# Shaping a nanobody against a Dyadobacter nucleotidyltransferase domain

This site asks a binder to solve two chemical problems at once. It has to cover exposed methionine, isoleucine and aromatic side chains, and it has to satisfy the charged and polar groups between them, which lose their water when buried. The target is a nucleotidyltransferase domain-containing protein from Dyadobacter, possibly just one domain of it, and the binder is a 112-residue nanobody.

Target sequence: MSNRKIPESVARLTEDFITHVDKLHGERLDKVILYGSYARGEERIDSDVDYLVILNDDEIRTFKEISNLSPVTFELSIQYSVSVSAIPVSKSKFMQEWSPLYHNVRNEGIVI

Starting nanobody: EVQLVESGGGLVQAGGSLRLSCVASGISLEDHGLAWYRQPPGNERDWVATIWLEDTEYADSVKGRFTVSRDNAKNTLYLQMNSLEPEDTATYYCWDFNDEIWGQGTLVTVSS

Co-folded model of the target and the binder:
Amino acid sequence: MSNRKIPESVARLTEDFITHVDKLHGERLDKVILYGSYARGEERIDSDVDYLVILNDDEIRTFKEISNLSPVTFELSIQYSVSVSAIPVSKSKFMQEWSPLYHNVRNEGIVI
Amino acid sequence: EVQLVESGGGLVQAGGSLRLSCVASGISLEDHGLAWYRQPPGNERDWVATIWLEDTEYADSVKGRFTVSRDNAKNTLYLQMNSLEPEDTATYYCWDFNDEIWGQGTLVTVSS
């Protein structure tokens, strides 16, 4: 995980995002991780804000969970004038599996 | 040189206990995703347990009997194995998800 702080430019967005997903998922929500260019400190004005949403479920239907998150990411993208991306994953899968995405999150991610 | 070295394997009777260690050199394990895998004789490597941040996950076959932990000061990953069964006989490997390296393995033999 990264020692970097959340960029101030997305501090409020990140607080709002967590509030929304906590309401959406309740006890299913394990944690949210900021990754990508904002987590690396390489963001540009047009960069996406990338979140990984870790859920306690043993298995999830990824496309369905993305659908459930779409109202949140859409509303926040409008409110903050930035593209917000959220990818859901089960904690069990994240902790057992390797992928380029999970590798990057483990190395560069900022736990919110 | 970066390497992981497992130790603590040996011969133990069913119902016994062992503690495995995996010591890293050339890298820091702090904040890394770390796992134990095992390879029974003549079989593929199977996932055993993962530790990431404060979270742990276990394969169903070892839940309640095995405990994964780490000591950041000693740069060491541990696997406490209790109530050992003959089916736990395997070579045990540590894995670092962040650096993508394996240890050399330590043999555990559980006699009936």
């Amino acid at each position: 995980m990264s020692n970097r702080k959340i960029p101030e430019s997305v501090a409020r967005l990140t607080e709002d995002f967590i509030t929304h997903v906590d309401k959406l998922h309740g006890e299913r929500l394990d944690k949210v991780i900021l990754y990508g260019s904002y987590a690396r400190g390489e963001e540009r004005i047009d960069s996406d804000v990338d979140y990984l949403v870790i859920l306690n479920d043993d298995e999830i239907r990824t496309f369905k969970e993305i659908s459930n998150l779409s109202p949140v990411t859409f509303e926040l993208s409008i409110q903050y004038s930035v593209s917000v991306s959220a990818i859901p994953v089960s904690k069990s899968k994240f902790m057992q599996e390797w992928s380029p995405l999970y590798h990057n999150v483990r190395n560069e991610g900022i736990v919110i | 040189e970066v390497q992981l070295v497992e130790s603590g394997g040996g011969l133990v009777q069913a119902g016994g206990s062992l503690r495995l260690s995996c010591v890293a050199s050339g890298i820091s394990l702090e904040d890394h995703g770390l796992a134990w895998y095992r390879q029974p004789p003549g079989n593929e490597r199977d996932w055993v347990a993962t530790i990431w941040l404060e979270d742990t996950e276990y394969a169903d076959s070892v839940k309640g009997r095995f405990t994964v932990s780490r000591d950041n000061a000693k740069n060491t990953l541990y696997l406490q194995m209790n109530s050992l069964e003959p089916e736990d006989t395997a070579t045990y490997y540590c894995w670092d998800f962040n650096d993508e390296i394996w240890g050399q393995g330590t043999l555990v033999t559980v006699s009936s």

All structures here are modelled, and every verdict on binding is a prediction drawn from them, with nothing measured. Numbering runs sequentially along each chain and follows no antibody scheme.

In the starting model, CDR2 lays W52 against the target's M1, K31, I33, I54 and F94, while the binder's T50, D55 and E57 gather around target M95. CDR3 meets the target's W98, H103, R106 and N107. Each mutant is made from, and compared with, the best design so far, called the incumbent.

## F97→Y

The F97→Y mutant is about as likely to bind as the incumbent, by the model. In CDR3, phenylalanine rests against target R106. Tyrosine keeps that contact and adds backbone-mediated hydrogen bonds with target Q96 and H103, while binder E57 picks up target S92. The new bonds may only repay the cost of taking polar groups out of water. The starting design stays.

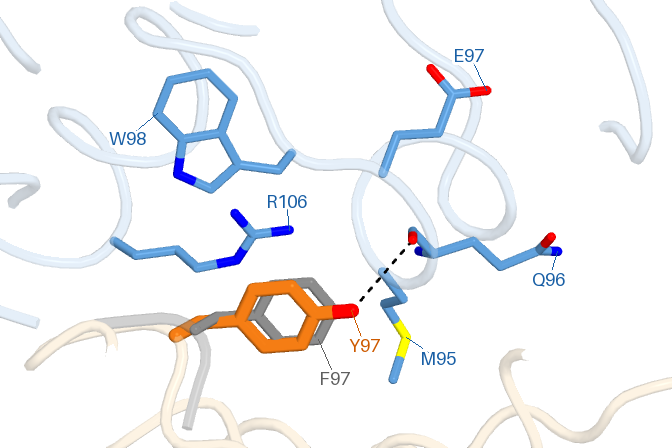
F97→Y, with the old side chain in gray, the new one in orange, and target M95, Q96, E97, W98 and R106 in blue. Only one of the repeated predictions is pictured each time, with dashes for its possible hydrogen bonds; only those that persist from model to model count as bonds in the text.

## F97→T/E100→G

F97→T/E100→G is expected to be a much weaker binder and is dropped. It removes both the ring that lies on target R106 and the glutamate that hydrogen-bonds to target W98 and H103. The model finds no reliable placement for the mutant. Lost packing and a more flexible CDR3 are both plausible causes, and this pair cannot separate them.

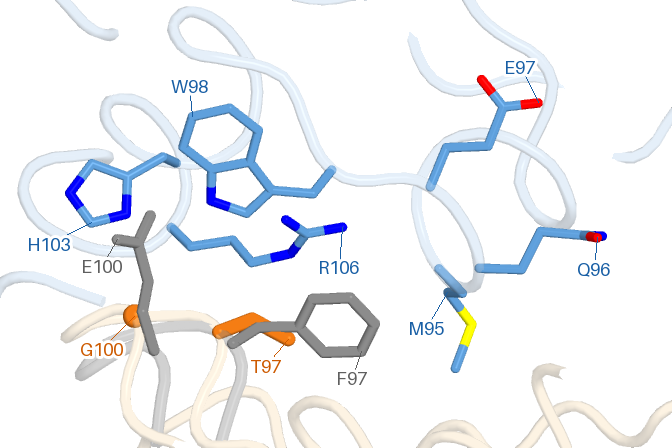
F97→T/E100→G beside target Q96, W98, H103 and R106.

## D55→Q

By the model, D55→Q makes the nanobody far less likely to bind. This CDR2 aspartate forms salt bridges with target K31 and K91, although it also sits near the like-charged target D30. Glutamine is longer and neutral, and the mutant has no trustworthy pose. Pairing with two lysines probably outweighs the repulsion from one aspartate, and D55 stays.

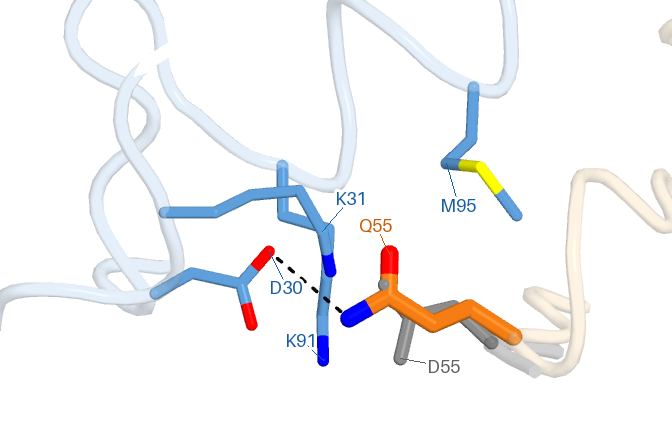
D55→Q among target D30, K31, K91 and M95.

## T56→S/F97→T

A weaker binder is expected from T56→S/F97→T, so neither mutation is kept. Binder T56, in CDR2, only grazes target M95, whereas F97 leans on target R106. The mutant's pose is too uncertain to read. Both mutants carrying T97 fall behind, which casts suspicion on losing the ring, but neither tests that mutation alone.

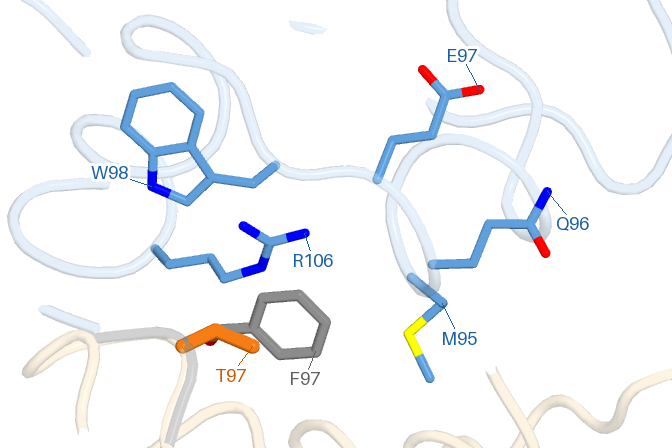
F97→T near target M95, Q96, E97, W98 and R106.

## D31→T

D31→T leaves expected binding essentially unchanged and is not adopted. This CDR1 residue hydrogen-bonds to target M1 from backbone to backbone, an interaction that needs no particular side chain. Threonine preserves the bond and adds some packing on the same methionine, evidently too little to matter.

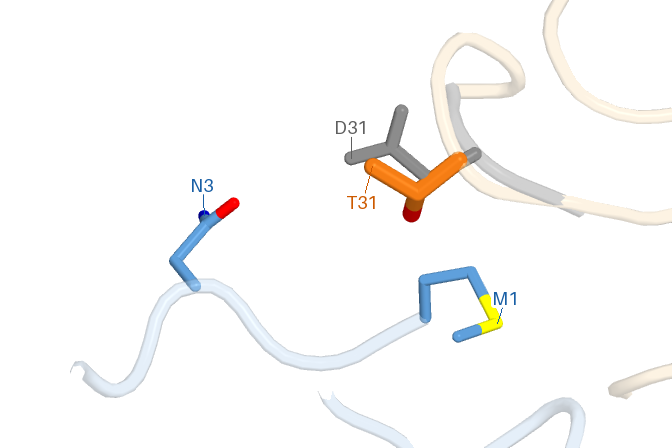
D31→T next to target M1 and N3.

## T50→D

With T50→D, the model considers binding far less likely. The CDR2 threonine hydrogen-bonds to the backbone of target M95 and packs against that residue. The aspartate mutant cannot be placed with confidence. A carboxylate normally cannot donate a hydrogen bond as a hydroxyl does, and burying its charge beside methionine is probably costly. T50 remains.

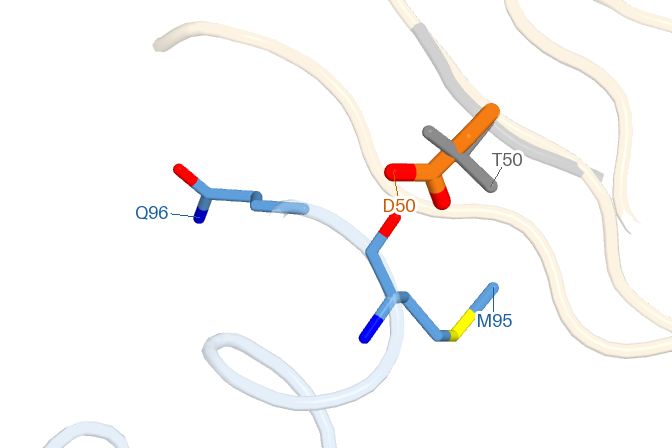
T50→D laid onto the earlier design's pose, with target M95 and Q96.

## E100→A

E100→A is expected to be a stronger binder and becomes the incumbent. The glutamate's hydrogen bonds to target W98 and H103 give way to a methyl group resting on W98. Nearby, binder F97 gains packing on target E97 and a backbone hydrogen bond to target W98. Framework Y37 also bonds to the backbone of target Q96, although binder D31 loses its bond to target M1.

A reasonable inference is that the smaller residue lets CDR3 settle closer. A side chain can make hydrogen bonds and still be worth replacing.

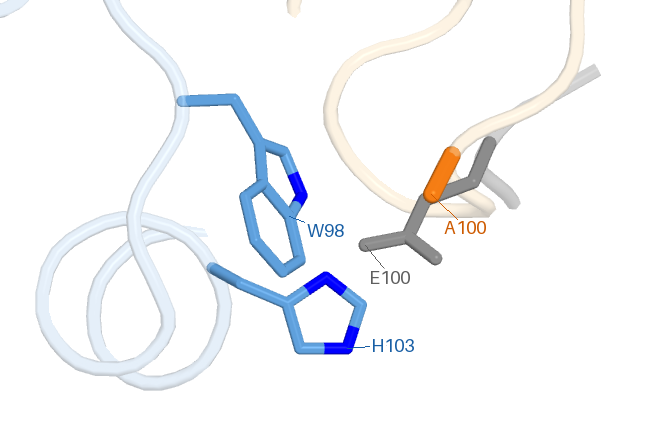
E100→A beside target W98 and H103.

## G33→A

Adding G33→A makes binding more likely, by the model, and the mutation is carried forward. The CDR1 glycine has no consistent contact with the target. Alanine just brushes target R106, and binder W52 now also reaches target M95. These small changes hardly explain the gain, so alanine may also help by restricting the loop's backbone.

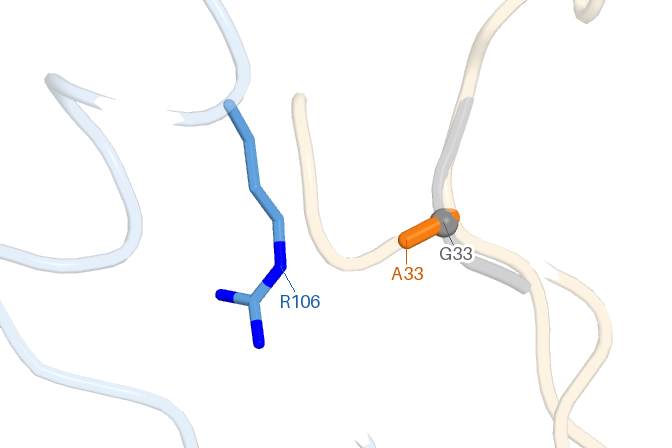
G33→A with target R106.

## I51→V/F97→W

The double mutant I51→V/F97→W is expected to bind more strongly and takes over as incumbent. In CDR2, position 51 goes from no lasting contact to a faint touch on target M95. W97 covers the same target residues that F97 does by now: Q96, E97, W98 and R106.

Binder L53 gains packing on target M1, but the hydrogen bonds from position 97 and binder Y37 disappear, as does packing between binder W95 and target W98. The larger indole may compensate by covering its patch more fully, though this pair alone cannot assign the credit.

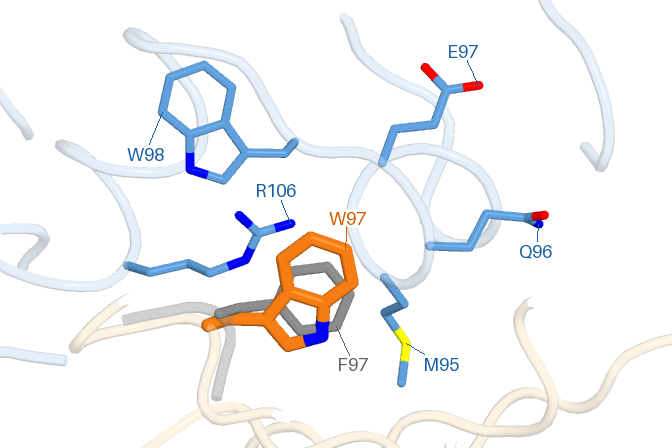
F97→W against target M95, Q96, E97, W98 and R106.

## T50→I

T50→I is much less likely to bind, according to the model, and is discarded. Isoleucine keeps threonine's branching but adds bulk and lacks the hydroxyl for bonding to the backbone of target M95. No dependable pose emerges. Since both a charged and a hydrophobic replacement fare badly, the missing hydroxyl is a likely common cause.

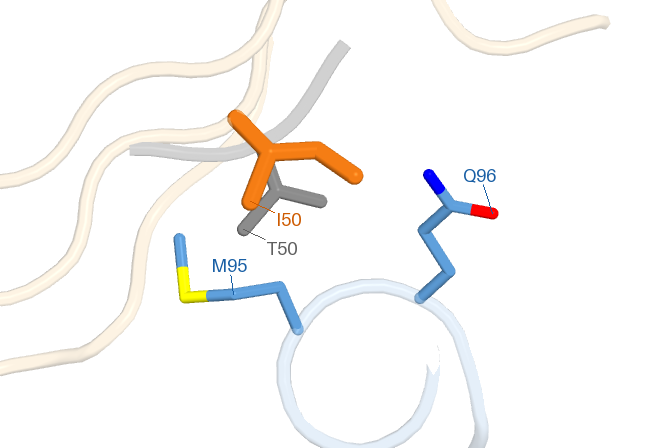
T50→I beside target M95 and Q96.

## N98→Q

N98→Q gives what is expected to be a far weaker binder. In the incumbent's CDR3, N98 hydrogen-bonds to the backbone of target R106 and makes both side-chain and backbone hydrogen bonds with target N107. Glutamine keeps the R106 bond and touches both residues, but loses the bonds to N107. One extra methylene seems enough to put the amide out of register, and N98 is retained.

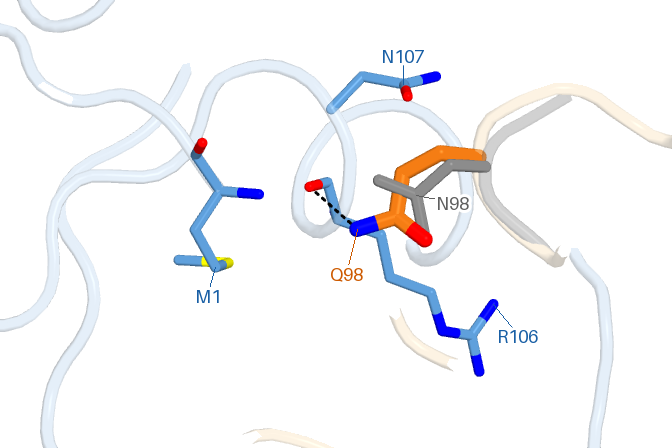
N98→Q with target M1, R106 and N107.

## D31→S/T50→V

Binding becomes far less likely in the model with D31→S/T50→V, and the incumbent stands. There, binder D31 again bonds to the backbone of target M1, and T50 to that of target M95. The mutant has no credible placement.

Valine is nearly threonine's shape, with a methyl replacing the hydroxyl. Given the earlier results at both positions, T50→V is the likelier culprit, though it is not tested alone.

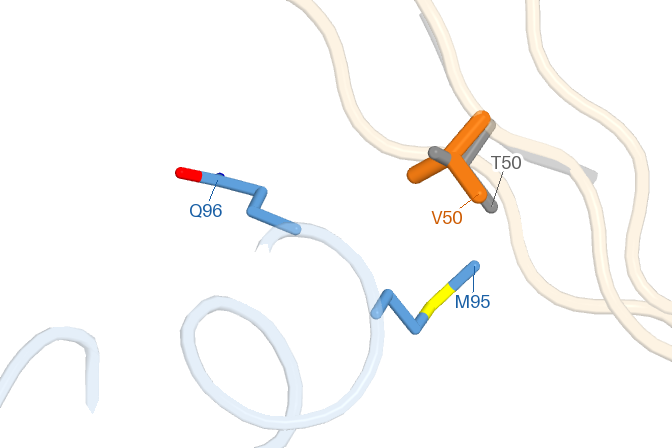
T50→V near target M95 and Q96.

## D55→V/T56→I

D55→V/T56→I is expected to bind much more weakly and is set aside. The nanobody adopts a different pose, without position 55's salt bridges to target K31 and K91. V55 lies against target Q96, and I56 has no stable contact where threonine grazed target M95. As with D55→Q, the result suggests that the negative charge helps hold CDR2 in place, although T56→I may contribute.

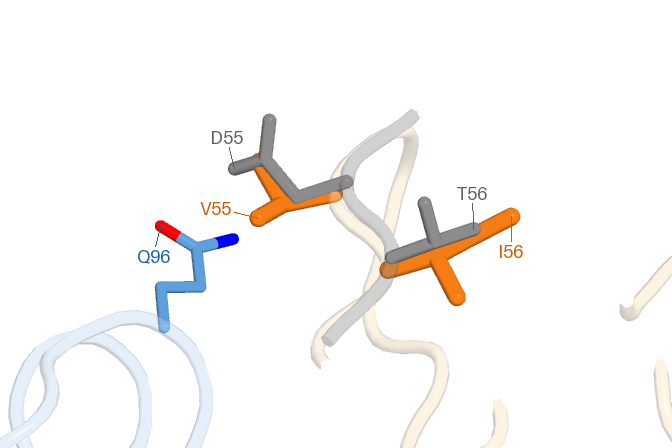
D55→V/T56→I near target Q96, with the old binder laid onto the new pose.

## D31→N/E57→A

The model rates D31→N/E57→A more likely to bind, making it the new incumbent. N31 keeps the backbone bond to target M1 and adds a hydrogen bond to target N3. In CDR2, A57 still packs on target M95 but gives up the glutamate's contact with target S92. The gain could come from the new bond, from shedding carboxylates that form no salt bridge with the target, or from both.

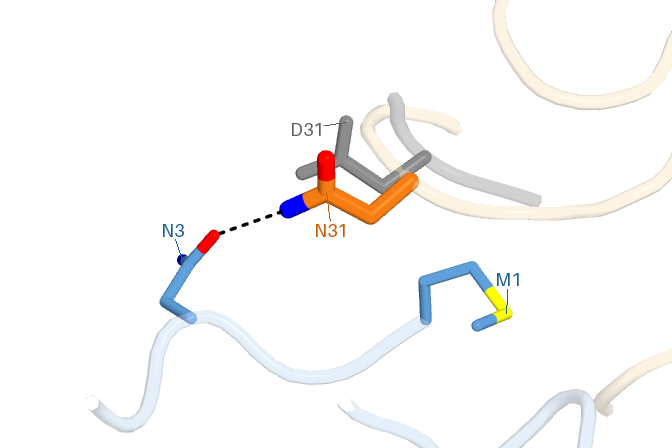
D31→N beside target M1 and N3.

## D55→P/N98→E

D55→P/N98→E is expected to be a weaker binder and goes no further. Binder D55's salt bridges and N98's bonds to target R106 and N107 are lost, and the pose changes. P55 now touches target Q96, while E98 makes a salt bridge with target K91 and a backbone hydrogen bond with target K31. The lysines may be recruiting the new carboxylate in place of the old one, but the rearranged interface does not make up the loss.

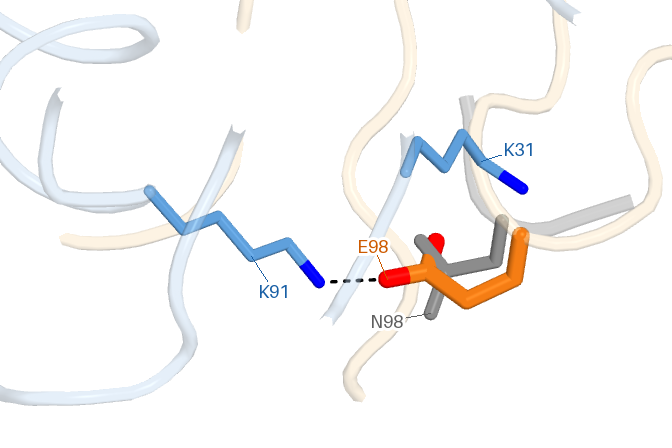
N98→E near target K31 and K91, with the old binder laid onto the new pose.

## N98→H

On its own, N98→H leaves the nanobody far less likely to bind, by the model. Histidine still touches target N107 but makes none of asparagine's hydrogen bonds to it or to target R106. Binder N31 also loses its bond to target N3. Polarity alone seems insufficient where the geometry suits a short amide, so N98 stays.

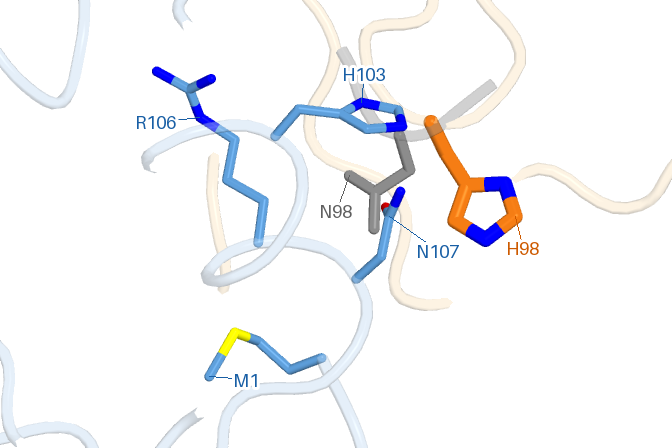
N98→H among target M1, H103, R106 and N107.

## V51→I

The reversion V51→I is expected to bind about as well as the incumbent, which keeps its valine. Neither residue makes a steady contact with the target here. This suggests that tryptophan supplies the earlier gain from I51→V/F97→W, although the background now differs at two other positions.

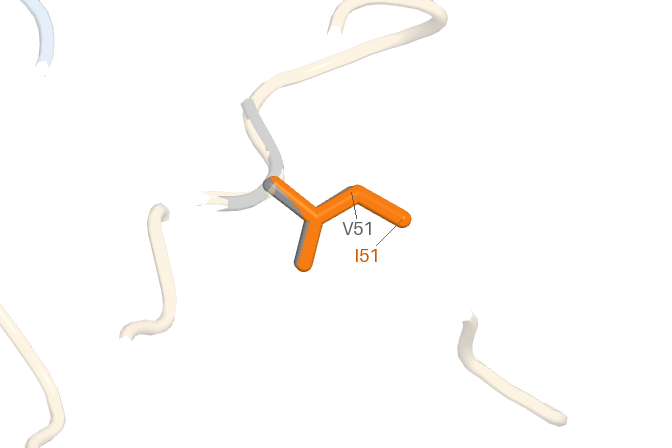
V51→I, with no target residue close enough to be drawn.

## The resulting design

The best design overall carries D31→N/G33→A/I51→V/E57→A/F97→W/E100→A. It is expected to be a far stronger binder than the starting nanobody, and its interface is predicted with confidence.

Final sequence: EVQLVESGGGLVQAGGSLRLSCVASGISLENHALAWYRQPPGNERDWVATVWLEDTAYADSVKGRFTVSRDNAKNTLYLQMNSLEPEDTATYYCWDWNDAIWGQGTLVTVSS

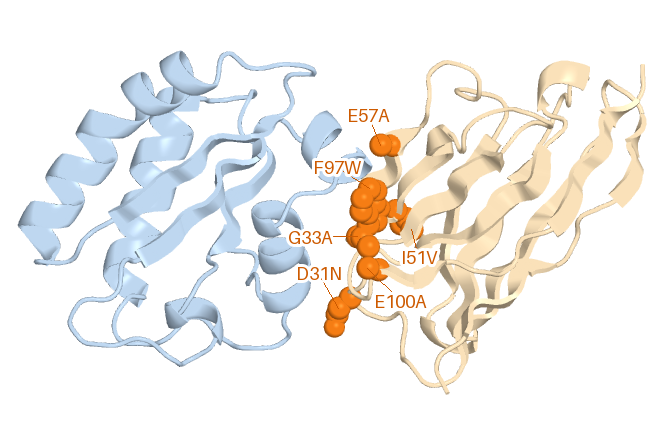
The whole final complex, with the target in pale blue, the binder in pale orange and the side chains that differ from the start as orange spheres.

## What this target wants from a binder

The predictions favor three short polar side chains on the binder: T50 for the backbone of target M95, D55 for target K31 and K91, and N98 for target R106 and N107. Every mutant that replaces one of them falls behind, even when the swap looks conservative.

They also favor broad aromatic surfaces. Binder W52 covers the hydrophobic patch around target I33, I54 and F94, although no mutant tests it. At binder position 97, phenylalanine and tyrosine perform alike, and tryptophan appears best for spanning target Q96, E97, W98 and R106.

Around these anchors, the model prefers alanine to glycine at binder position 33 and to glutamate at 100, and it favors N31 and A57 as a pair. Position 51 accepts valine or isoleucine. The changes to avoid, on these predictions, are removing the hydroxyl at 50, neutralizing 55, enlarging 98 and, probably, giving up the ring at 97.